# Fitting a nanobody to a Sebaldella monooxygenase

How does a binder grip a surface that is greasy in one place and charged right beside it? Nonpolar side chains need close, well-shaped cover, while charged groups need either water or a suitable partner. The site on this target, an antibiotic biosynthesis monooxygenase from Sebaldella, makes both demands: hydrophobic residues from its helices and strands lie alongside acidic side chains and a lysine-bearing loop.

Target sequence: MVVVTAKMFFNQGKLKEAENILKELIEKTNQEDGCIEYKSYLSNSSSDEIVIIEKWESQAHLDAHMKTKHFTELLPKIGEMCSKKTEISVYSPLI

Starting nanobody (VHH): QVQLVESGGGLVQAGGSLRLSCAASGFSIKHYDMGWYRQAPGKEREFVAAISDDGGSTYYADSVKGRFTISRDNAKNTVYLQMNSLKPEDTAVYYCAVILGLLGGRPYGVFYWGQGTQVTVSS

Computed backbone of the complex, before any changes:
Amino acid sequence: MVVVTAKMFFNQGKLKEAENILKELIEKTNQEDGCIEYKSYLSNSSSDEIVIIEKWESQAHLDAHMKTKHFTELLPKIGEMCSKKTEISVYSPLI
Amino acid sequence: QVQLVESGGGLVQAGGSLRLSCAASGFSIKHYDMGWYRQAPGKEREFVAAISDDGGSTYYADSVKGRFTISRDNAKNTVYLQMNSLKPEDTAVYYCAVILGLLGGRPYGVFYWGQGTQVTVSS
């Protein structure tokens, strides 16, 4: 199992505009083979910051996710609304 | 409108050099890790080189290490690939890319692709 955290930083006021795009990305991603969990969370310290917490059965499933039409088409639209790069971290289960 | 436009491709003799440029518009590259990929006819697109958002780290595929140099000029919103000692095997369409993240030098994913520029190396 591979766990990913993706922190996204939006330009002031842009997260609201991105919500429908994020909803579509999450819905389609949860239909992918090997997607165990794909959920977004709002930061309690910044109204312009979210994290997506992802759980994938394998690295191969995560690699396939990044080639999907919904990933490749929706991420650029979200990126236009961001103030800086997404912070990606990858984890293996500890316990 | 986000765009990545590559230029500087063309026909070159083996052993020659080319410098590719990638001009970004509609966003600032200073916030992103950037990379170059290439695709030969009938092959999958493959990683060539990457550079961190601040330019502090660079990474290369083994097949180009020592011959290619990636650089960036954030003030000009441009990424470069200097290609030296070119071989016929380097023939491909070269794509600039916004990389979602660099994990120990391995690209995590591509956030956005450029249009591509053809590089042809004759023997």

Numbering runs sequentially along each chain, not by an antibody scheme. All structures and effects on binding here are computational calls from a structure prediction model's assessment of the interface, not measurements.

At the start, the binder's CDR1 and CDR2 meet the target's Lys84 and Lys85, while CDR3 covers the hydrophobic surface. Every mutation is in the binder, and each variant is built from and compared with the baseline, the best design so far.

## 1. D53S

With D53S installed, the nanobody is predicted to be an inferior binder. In the baseline, CDR2 residue Asp53 rests against the target's Lys85 and forms a salt bridge with it. Serine is shorter and uncharged, so it plausibly loses hold of the lysine, although the variant's pose is too uncertain to confirm this.

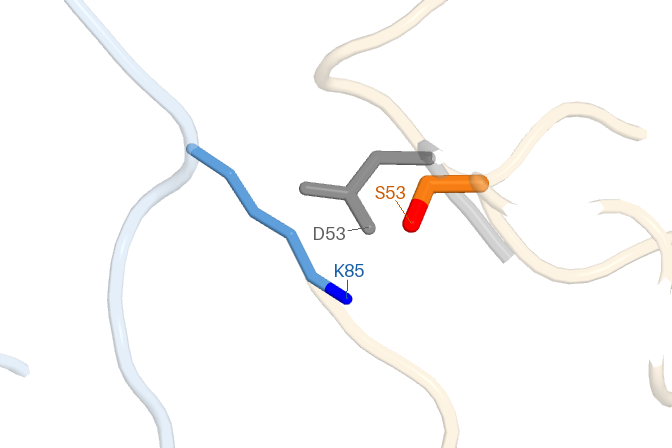
D53S beside the target's Lys85, with the old side chain in gray, the new one in orange and target residues in blue. Each close-up shows one of several predicted models, with close polar atoms joined by dashes; the text follows the consensus of the predictions, so the two can differ.

## 2. D53Y

For D53Y, the predicted binding verdict is neutral. Tyrosine gives up the salt bridge but still lies against the target's Lys85. The pose shifts: binder residues His31 and Tyr32 lose interactions with that lysine, while Ser28 gains a hydrogen bond to the target's Glu80. Charge at position 53 thus seems dispensable when other contacts compensate. Asp53 stays.

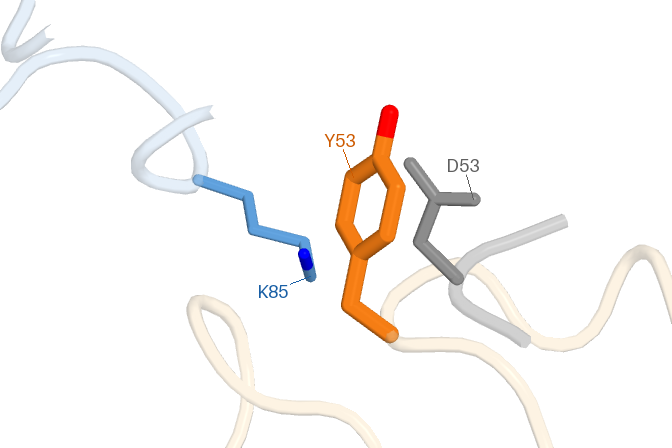
D53Y next to the target's Lys85.

## 3. F111Q

Our model suggests that F111Q hinders recognition of the target. Phe111, in CDR3, lies on the target's helical residues Leu75 and Gly79. The variant cannot be placed reliably, but a flexible side chain with a polar amide tip may be a poor match for this nonpolar spot.

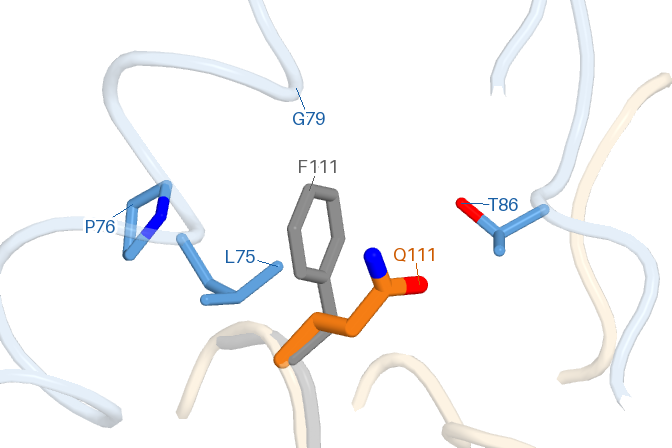
F111Q near the target's Leu75, Pro76 and Gly79, with the variant laid onto the earlier design's pose.

## 4. Y108T

The Y108T variant looks, by prediction, like a much worse binder than the baseline. Tyr108 in CDR3 spans the target's Val4, Leu62, Met66, Ile88 and Val90, a hydrophobic patch formed by helix and strands together. No dependable pose emerges with threonine, which is probably too small to cover the patch.

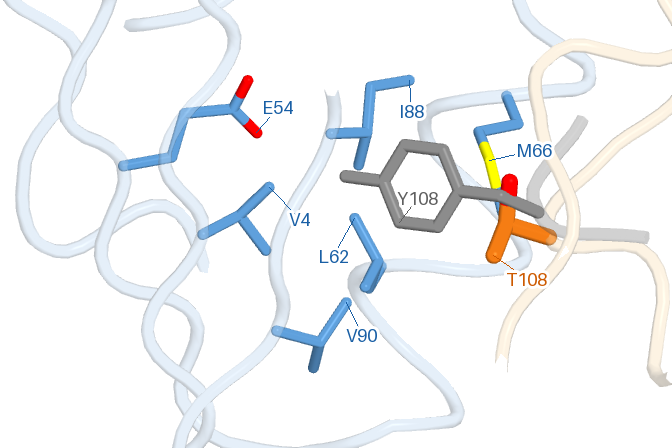
Y108T among the target's Val4, Glu54, Leu62, Met66, Ile88 and Val90.

## 5. Y108R

With Y108R in place, we expect a far inferior binder. Arginine has the length that threonine lacks, yet the pose is again unresolved. Reach alone is apparently insufficient: a flexible, charged chain seems a poor substitute for a ring among these nonpolar target residues. The baseline keeps Tyr108.

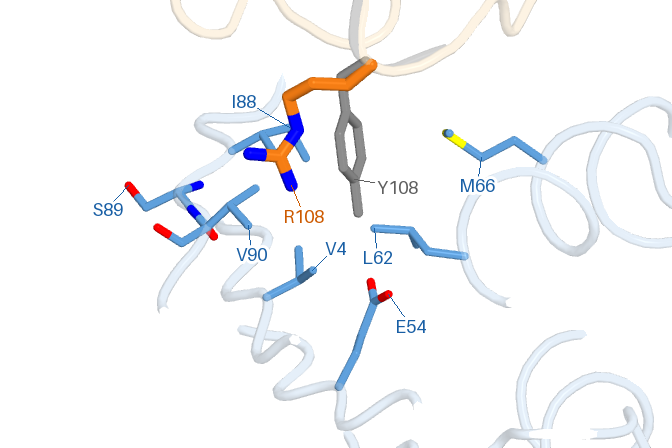
Y108R near the target's Glu54, Leu62, Met66 and Ile88, with the variant laid onto the earlier design's pose.

## 6. Y32F, L100M, Y108H and F111M

For Y32F, L100M, Y108H and F111M together, the computed verdict is neutral. In CDR1, Phe32 adds the target's Lys84 to its Lys85 contact. In CDR3, Met100 trades Phe71 and Ile88 for Leu75 and gains a backbone hydrogen bond with Thr86. His108 holds only Met66 and Ile88, and Met111 only Gly79.

Gains and losses may cancel, and histidine may be tolerable because it preserves a ring at 108. None of these mutations is adopted.

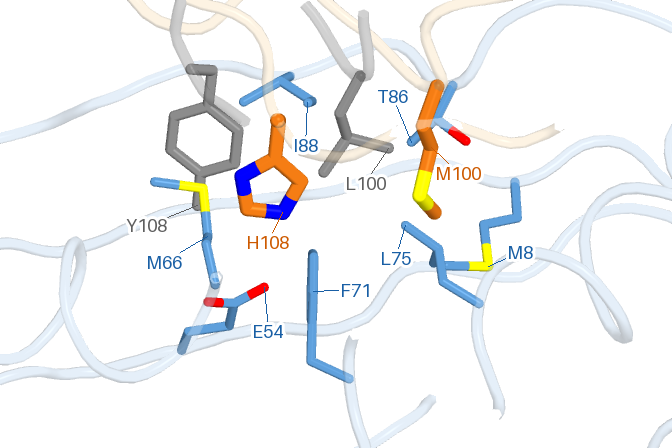
Y108H and L100M with target residues including Met66, Leu75, Thr86 and Ile88.

## 7. Y112W

Our model suggests that Y112W leaves recognition essentially unchanged. Tyr112 of CDR3 touches the target's Pro76, and the larger tryptophan reaches Gly79 as well. An added contact need not bring a benefit, and Tyr112 remains.

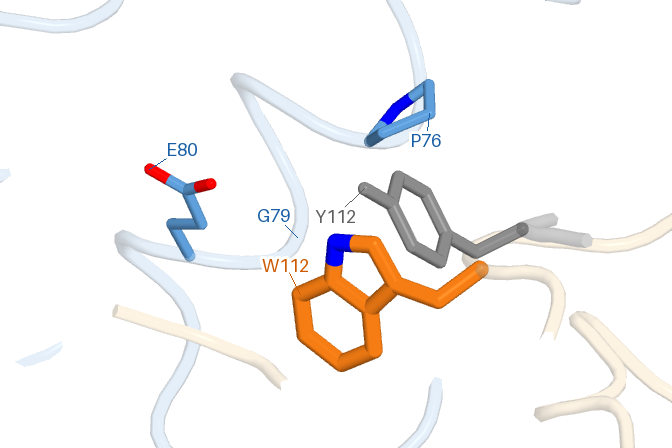
Y112W beside the target's Pro76, Gly79 and Glu80.

## 8. F111I

The F111I variant looks like a much better binder in the model and becomes the baseline. Where phenylalanine touched the target's Leu75 and Gly79, isoleucine meets Gly79 and Glu80, and the pose shifts. The binder's Tyr32 now hydrogen-bonds to the backbone of Cys82 and Lys84. Its Leu100 leaves Phe71 and Ile88 but makes a backbone hydrogen bond with Thr86.

Glycine leaves the helix surface open, so a compact, β-branched residue opposite it may let the binder settle more closely against the neighboring loop.

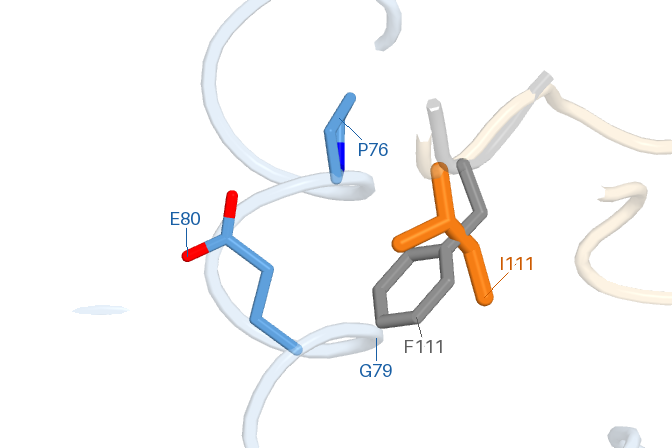
F111I near the target's Pro76, Gly79 and Glu80, with the old binder laid onto the new pose.

## 9. Y32G

With Y32G installed, the nanobody is predicted to be a far inferior binder. Tyr32 lay against the target's Lys84 and Lys85 while hydrogen-bonding to the loop backbone. Glycine makes no lasting contact, and the binder's adjacent His31 also loses its hold on both lysines. The ring probably supports this whole stretch of CDR1.

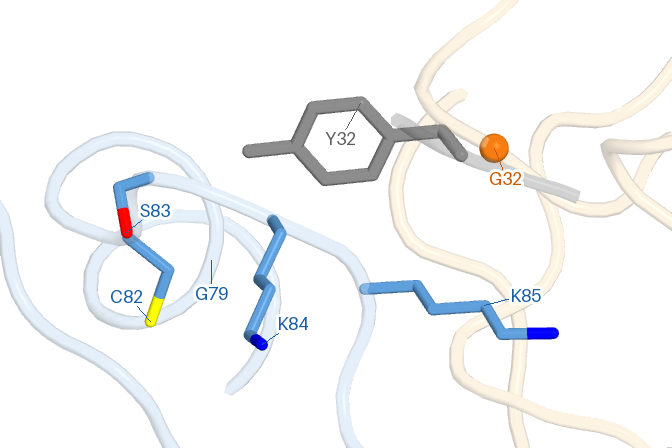
Y32G beside the target's Cys82, Ser83, Lys84 and Lys85.

## 10. L100F

Looking at L100F, the predicted verdict is favorable, and the mutation joins the baseline. Leu100 touched the target's Met8, Leu75 and Thr86. Phenylalanine retains these contacts and the backbone hydrogen bond with Thr86, and extends to Gly79. Its broader nonpolar face likely fills the space between helix and strand more completely.

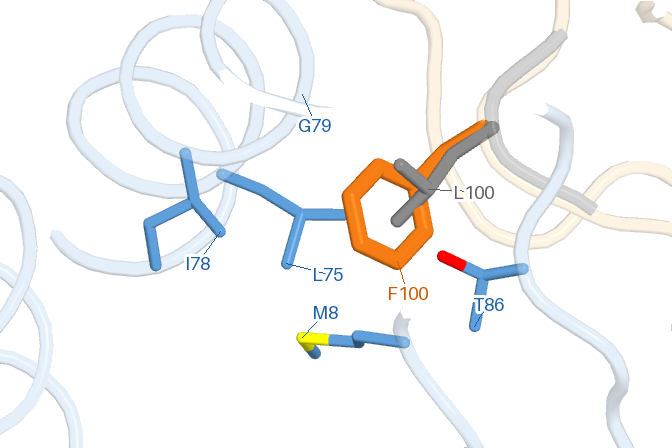
L100F among the target's Met8, Leu75, Ile78, Gly79 and Thr86.

## 11. Y32F, F100Y, L102M and Y108R

Our model suggests that combining Y32F, F100Y, L102M and Y108R severely hinders recognition. Phe32 lacks the hydroxyl that bonded to the target loop, Tyr100 trades Gly79 for Ile88, and Met102, like the leucine before it, only grazes Ile88.

In the baseline's pose, Tyr108 hydrogen-bonds to the target's Glu54 and contacts Met66, Phe71, Leu75 and Ile88. Arg108 forms a salt bridge with Glu54 but loses Leu75, and the binder's Arg106 loses its bridge to Asp63. Y108R is a suspect given variant 5, though it is not isolated here.

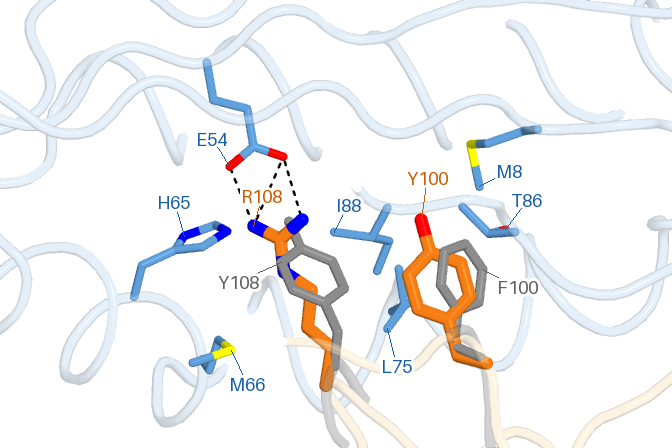
Y108R and F100Y with target residues including Met8, Glu54, Met66, Leu75 and Thr86.

## 12. R106W, Y108V, G109V and V110W

The variant carrying R106W, Y108V, G109V and V110W looks like a much worse binder in the prediction. This rewritten CDR3 adopts a different pose, in which neither Trp106 nor Val108 engages the target consistently. Their predecessors' links to Asp63, Glu54 and the hydrophobic patch disappear. Val109 leans on the target's Met66 and Trp110 skims it, apparently poor compensation.

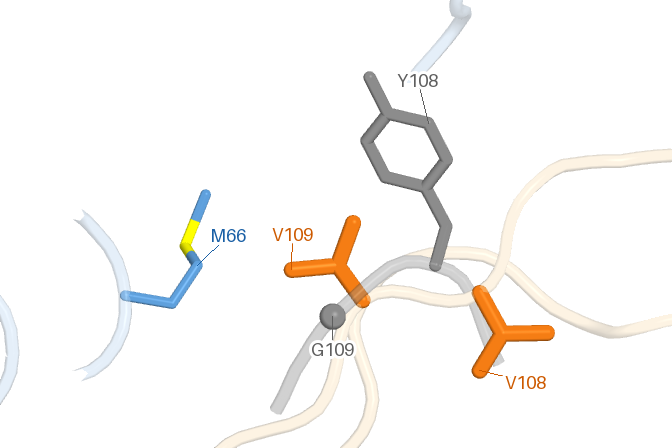
Y108V and G109V near the target's Met66, with the old binder laid onto the new pose.

## 13. H31D, L102F, R106L and V110M

With H31D, L102F, R106L and V110M installed, we expect a far inferior binder. In the baseline, His31 rests on the target's Lys84 and shares a backbone hydrogen bond with Lys85, Arg106 pairs with Asp63, and Leu102 and Val110 make only glancing contact. Leu106 cannot form that salt bridge, but without a trustworthy pose the cause remains open.

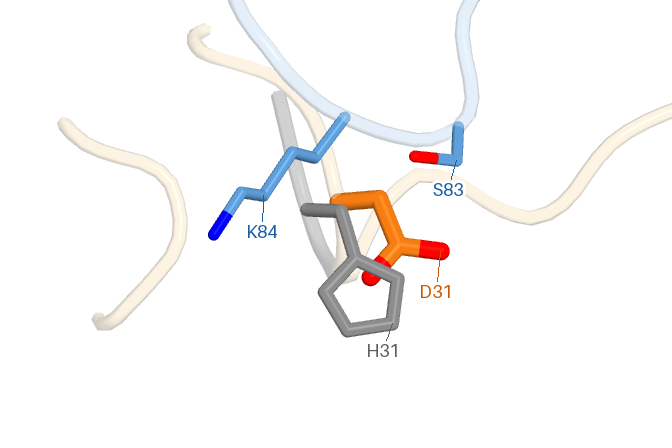
H31D beside the target's Ser83 and Lys84.

## 14. Y32W

For Y32W, the computed binding verdict is neutral. Tryptophan gives up tyrosine's hydrogen bonds to the target backbone but spreads over Cys82, Ser83, Lys84 and Lys85. Broader coverage seems able to replace the polar contacts, an option glycine did not have. The baseline keeps Tyr32.

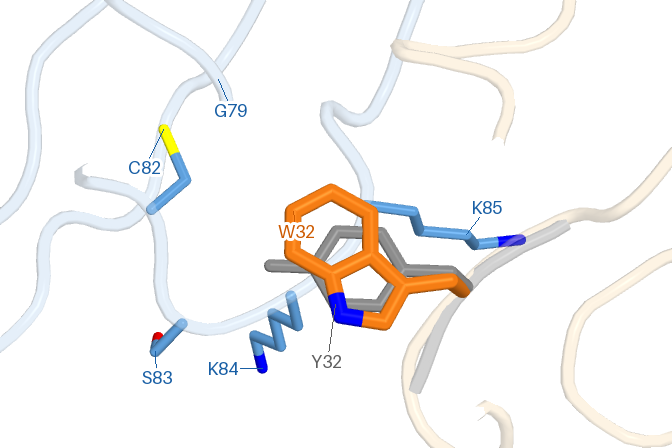
Y32W alongside the target loop from Cys82 to Lys85.

## 15. Y32W, S52N, L103Y and I111T

Our model suggests that Y32W, S52N, L103Y and I111T together enhance recognition, and all four enter the baseline. In CDR3, Tyr103 preserves leucine's contacts with the target's Met66, Ile88 and Val90 and adds a hydrogen bond to Gln59. Thr111, still compact and β-branched, keeps Gly79 but releases Glu80. Trp32 covers Cys82, Lys84 and Lys85, while Asn52 in CDR2 brushes Lys85, where serine had no stable contact.

Since Y32W alone was neutral, the gain probably involves the other mutations. The Gln59 bond is an attractive explanation, but no variant tests it separately.

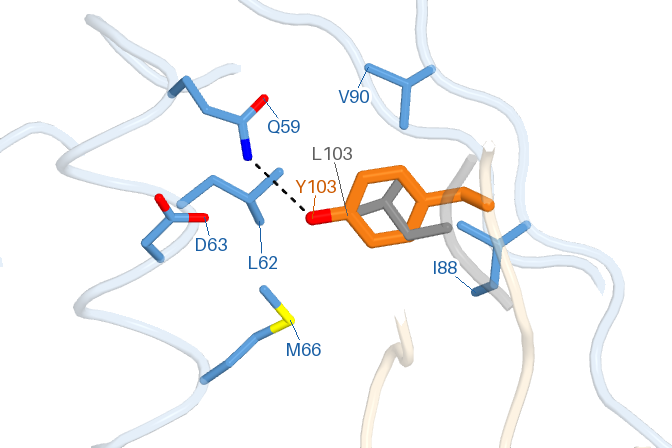
L103Y with target residues including Gln59, Met66, Ile88 and Val90.

## 16. D33E, F100L, Y103F and T111R

The variant with D33E, F100L, Y103F and T111R looks, computationally, like a much worse binder than the baseline. Glu33 in CDR1 maintains aspartate's salt bridge with the target's Lys85. Leu100 keeps Leu75 and the Thr86 backbone bond but no longer covers Met8, Ile78 or Gly79. Phe103 gains Leu62 and forfeits the Gln59 bond, while Arg111 hydrogen-bonds to the backbone of Gly79.

Reversing L100F and putting a long side chain at 111 are both plausible costs, though their shares are unknown.

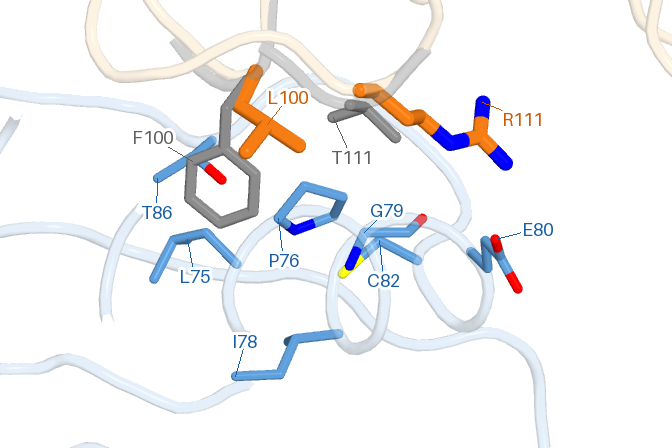
F100L and T111R with target residues including Leu75, Ile78, Gly79 and Thr86.

## 17. L102Q, Y103W, R106K and Y108L

With L102Q, Y103W, R106K and Y108L installed, the nanobody is predicted to be a far inferior binder. Gln102 remains marginal, and Lys106 preserves the salt bridge with the target's Asp63. Trp103 touches Gln59 without hydrogen-bonding and loses Met66. Leu108 holds Met66 and Ile88 but gives up Phe71, Leu75 and the Glu54 bond. The losses at 103 and 108 are the likeliest causes.

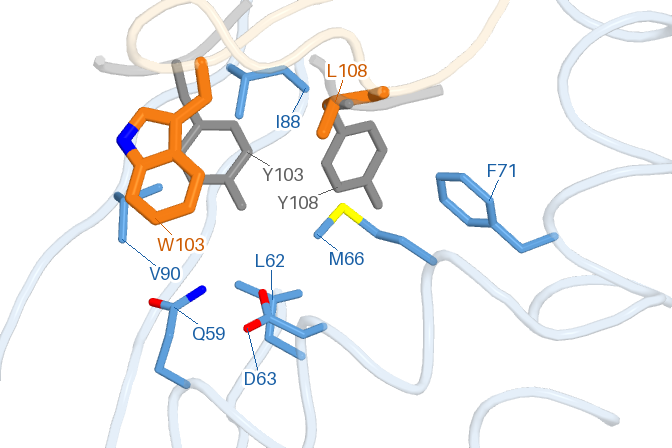
Y108L and Y103W with target residues including Gln59, Met66, Phe71 and Ile88.

## What the target wants from a binder

The best design is variant 15, which differs from the start by Y32W, S52N, L100F, L103Y and F111T, the last reached by way of isoleucine. Its interface is modelled with confidence, and it is predicted to bind much better than the starting nanobody.

Final sequence: QVQLVESGGGLVQAGGSLRLSCAASGFSIKHWDMGWYRQAPGKEREFVAAINDDGGSTYYADSVKGRFTISRDNAKNTVYLQMNSLKPEDTAVYYCAVIFGLYGGRPYGVTYWGQGTQVTVSS

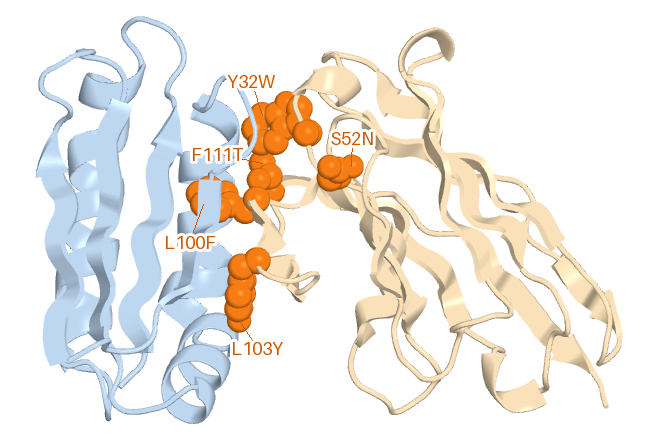
The final complex, with the target in pale blue, the binder in pale orange and side chains that differ from the start as orange spheres.

The predictions favor aromatic CDR3 residues over the target's hydrophobic surface. Phe100 fills the space around Met8, Leu75 and Ile78 and bonds to the Thr86 backbone. Tyr108 covers Met66, Phe71, Leu75 and Ile88 while hydrogen-bonding to Glu54. Tyr103 similarly combines nonpolar cover with a bond to Gln59, though its support comes from a combined variant. Opposite the target's Gly79, position 111 does best with a compact, β-branched residue: isoleucine or, in combination, threonine.

Along the target's lysine loop, the predictions favor tyrosine or tryptophan at binder position 32, with His31 making a backbone bond beside it. The best design also keeps Asp33 and Asp53 paired with Lys85, and Arg106 with Asp63, although tyrosine is tolerated at 53.

The changes to avoid, by these predictions, are a nonaromatic residue at 108, glycine at 32, serine at 53 and glutamine at 111. A new salt bridge or hydrogen bond is no assurance of a gain when it comes with lost hydrophobic cover.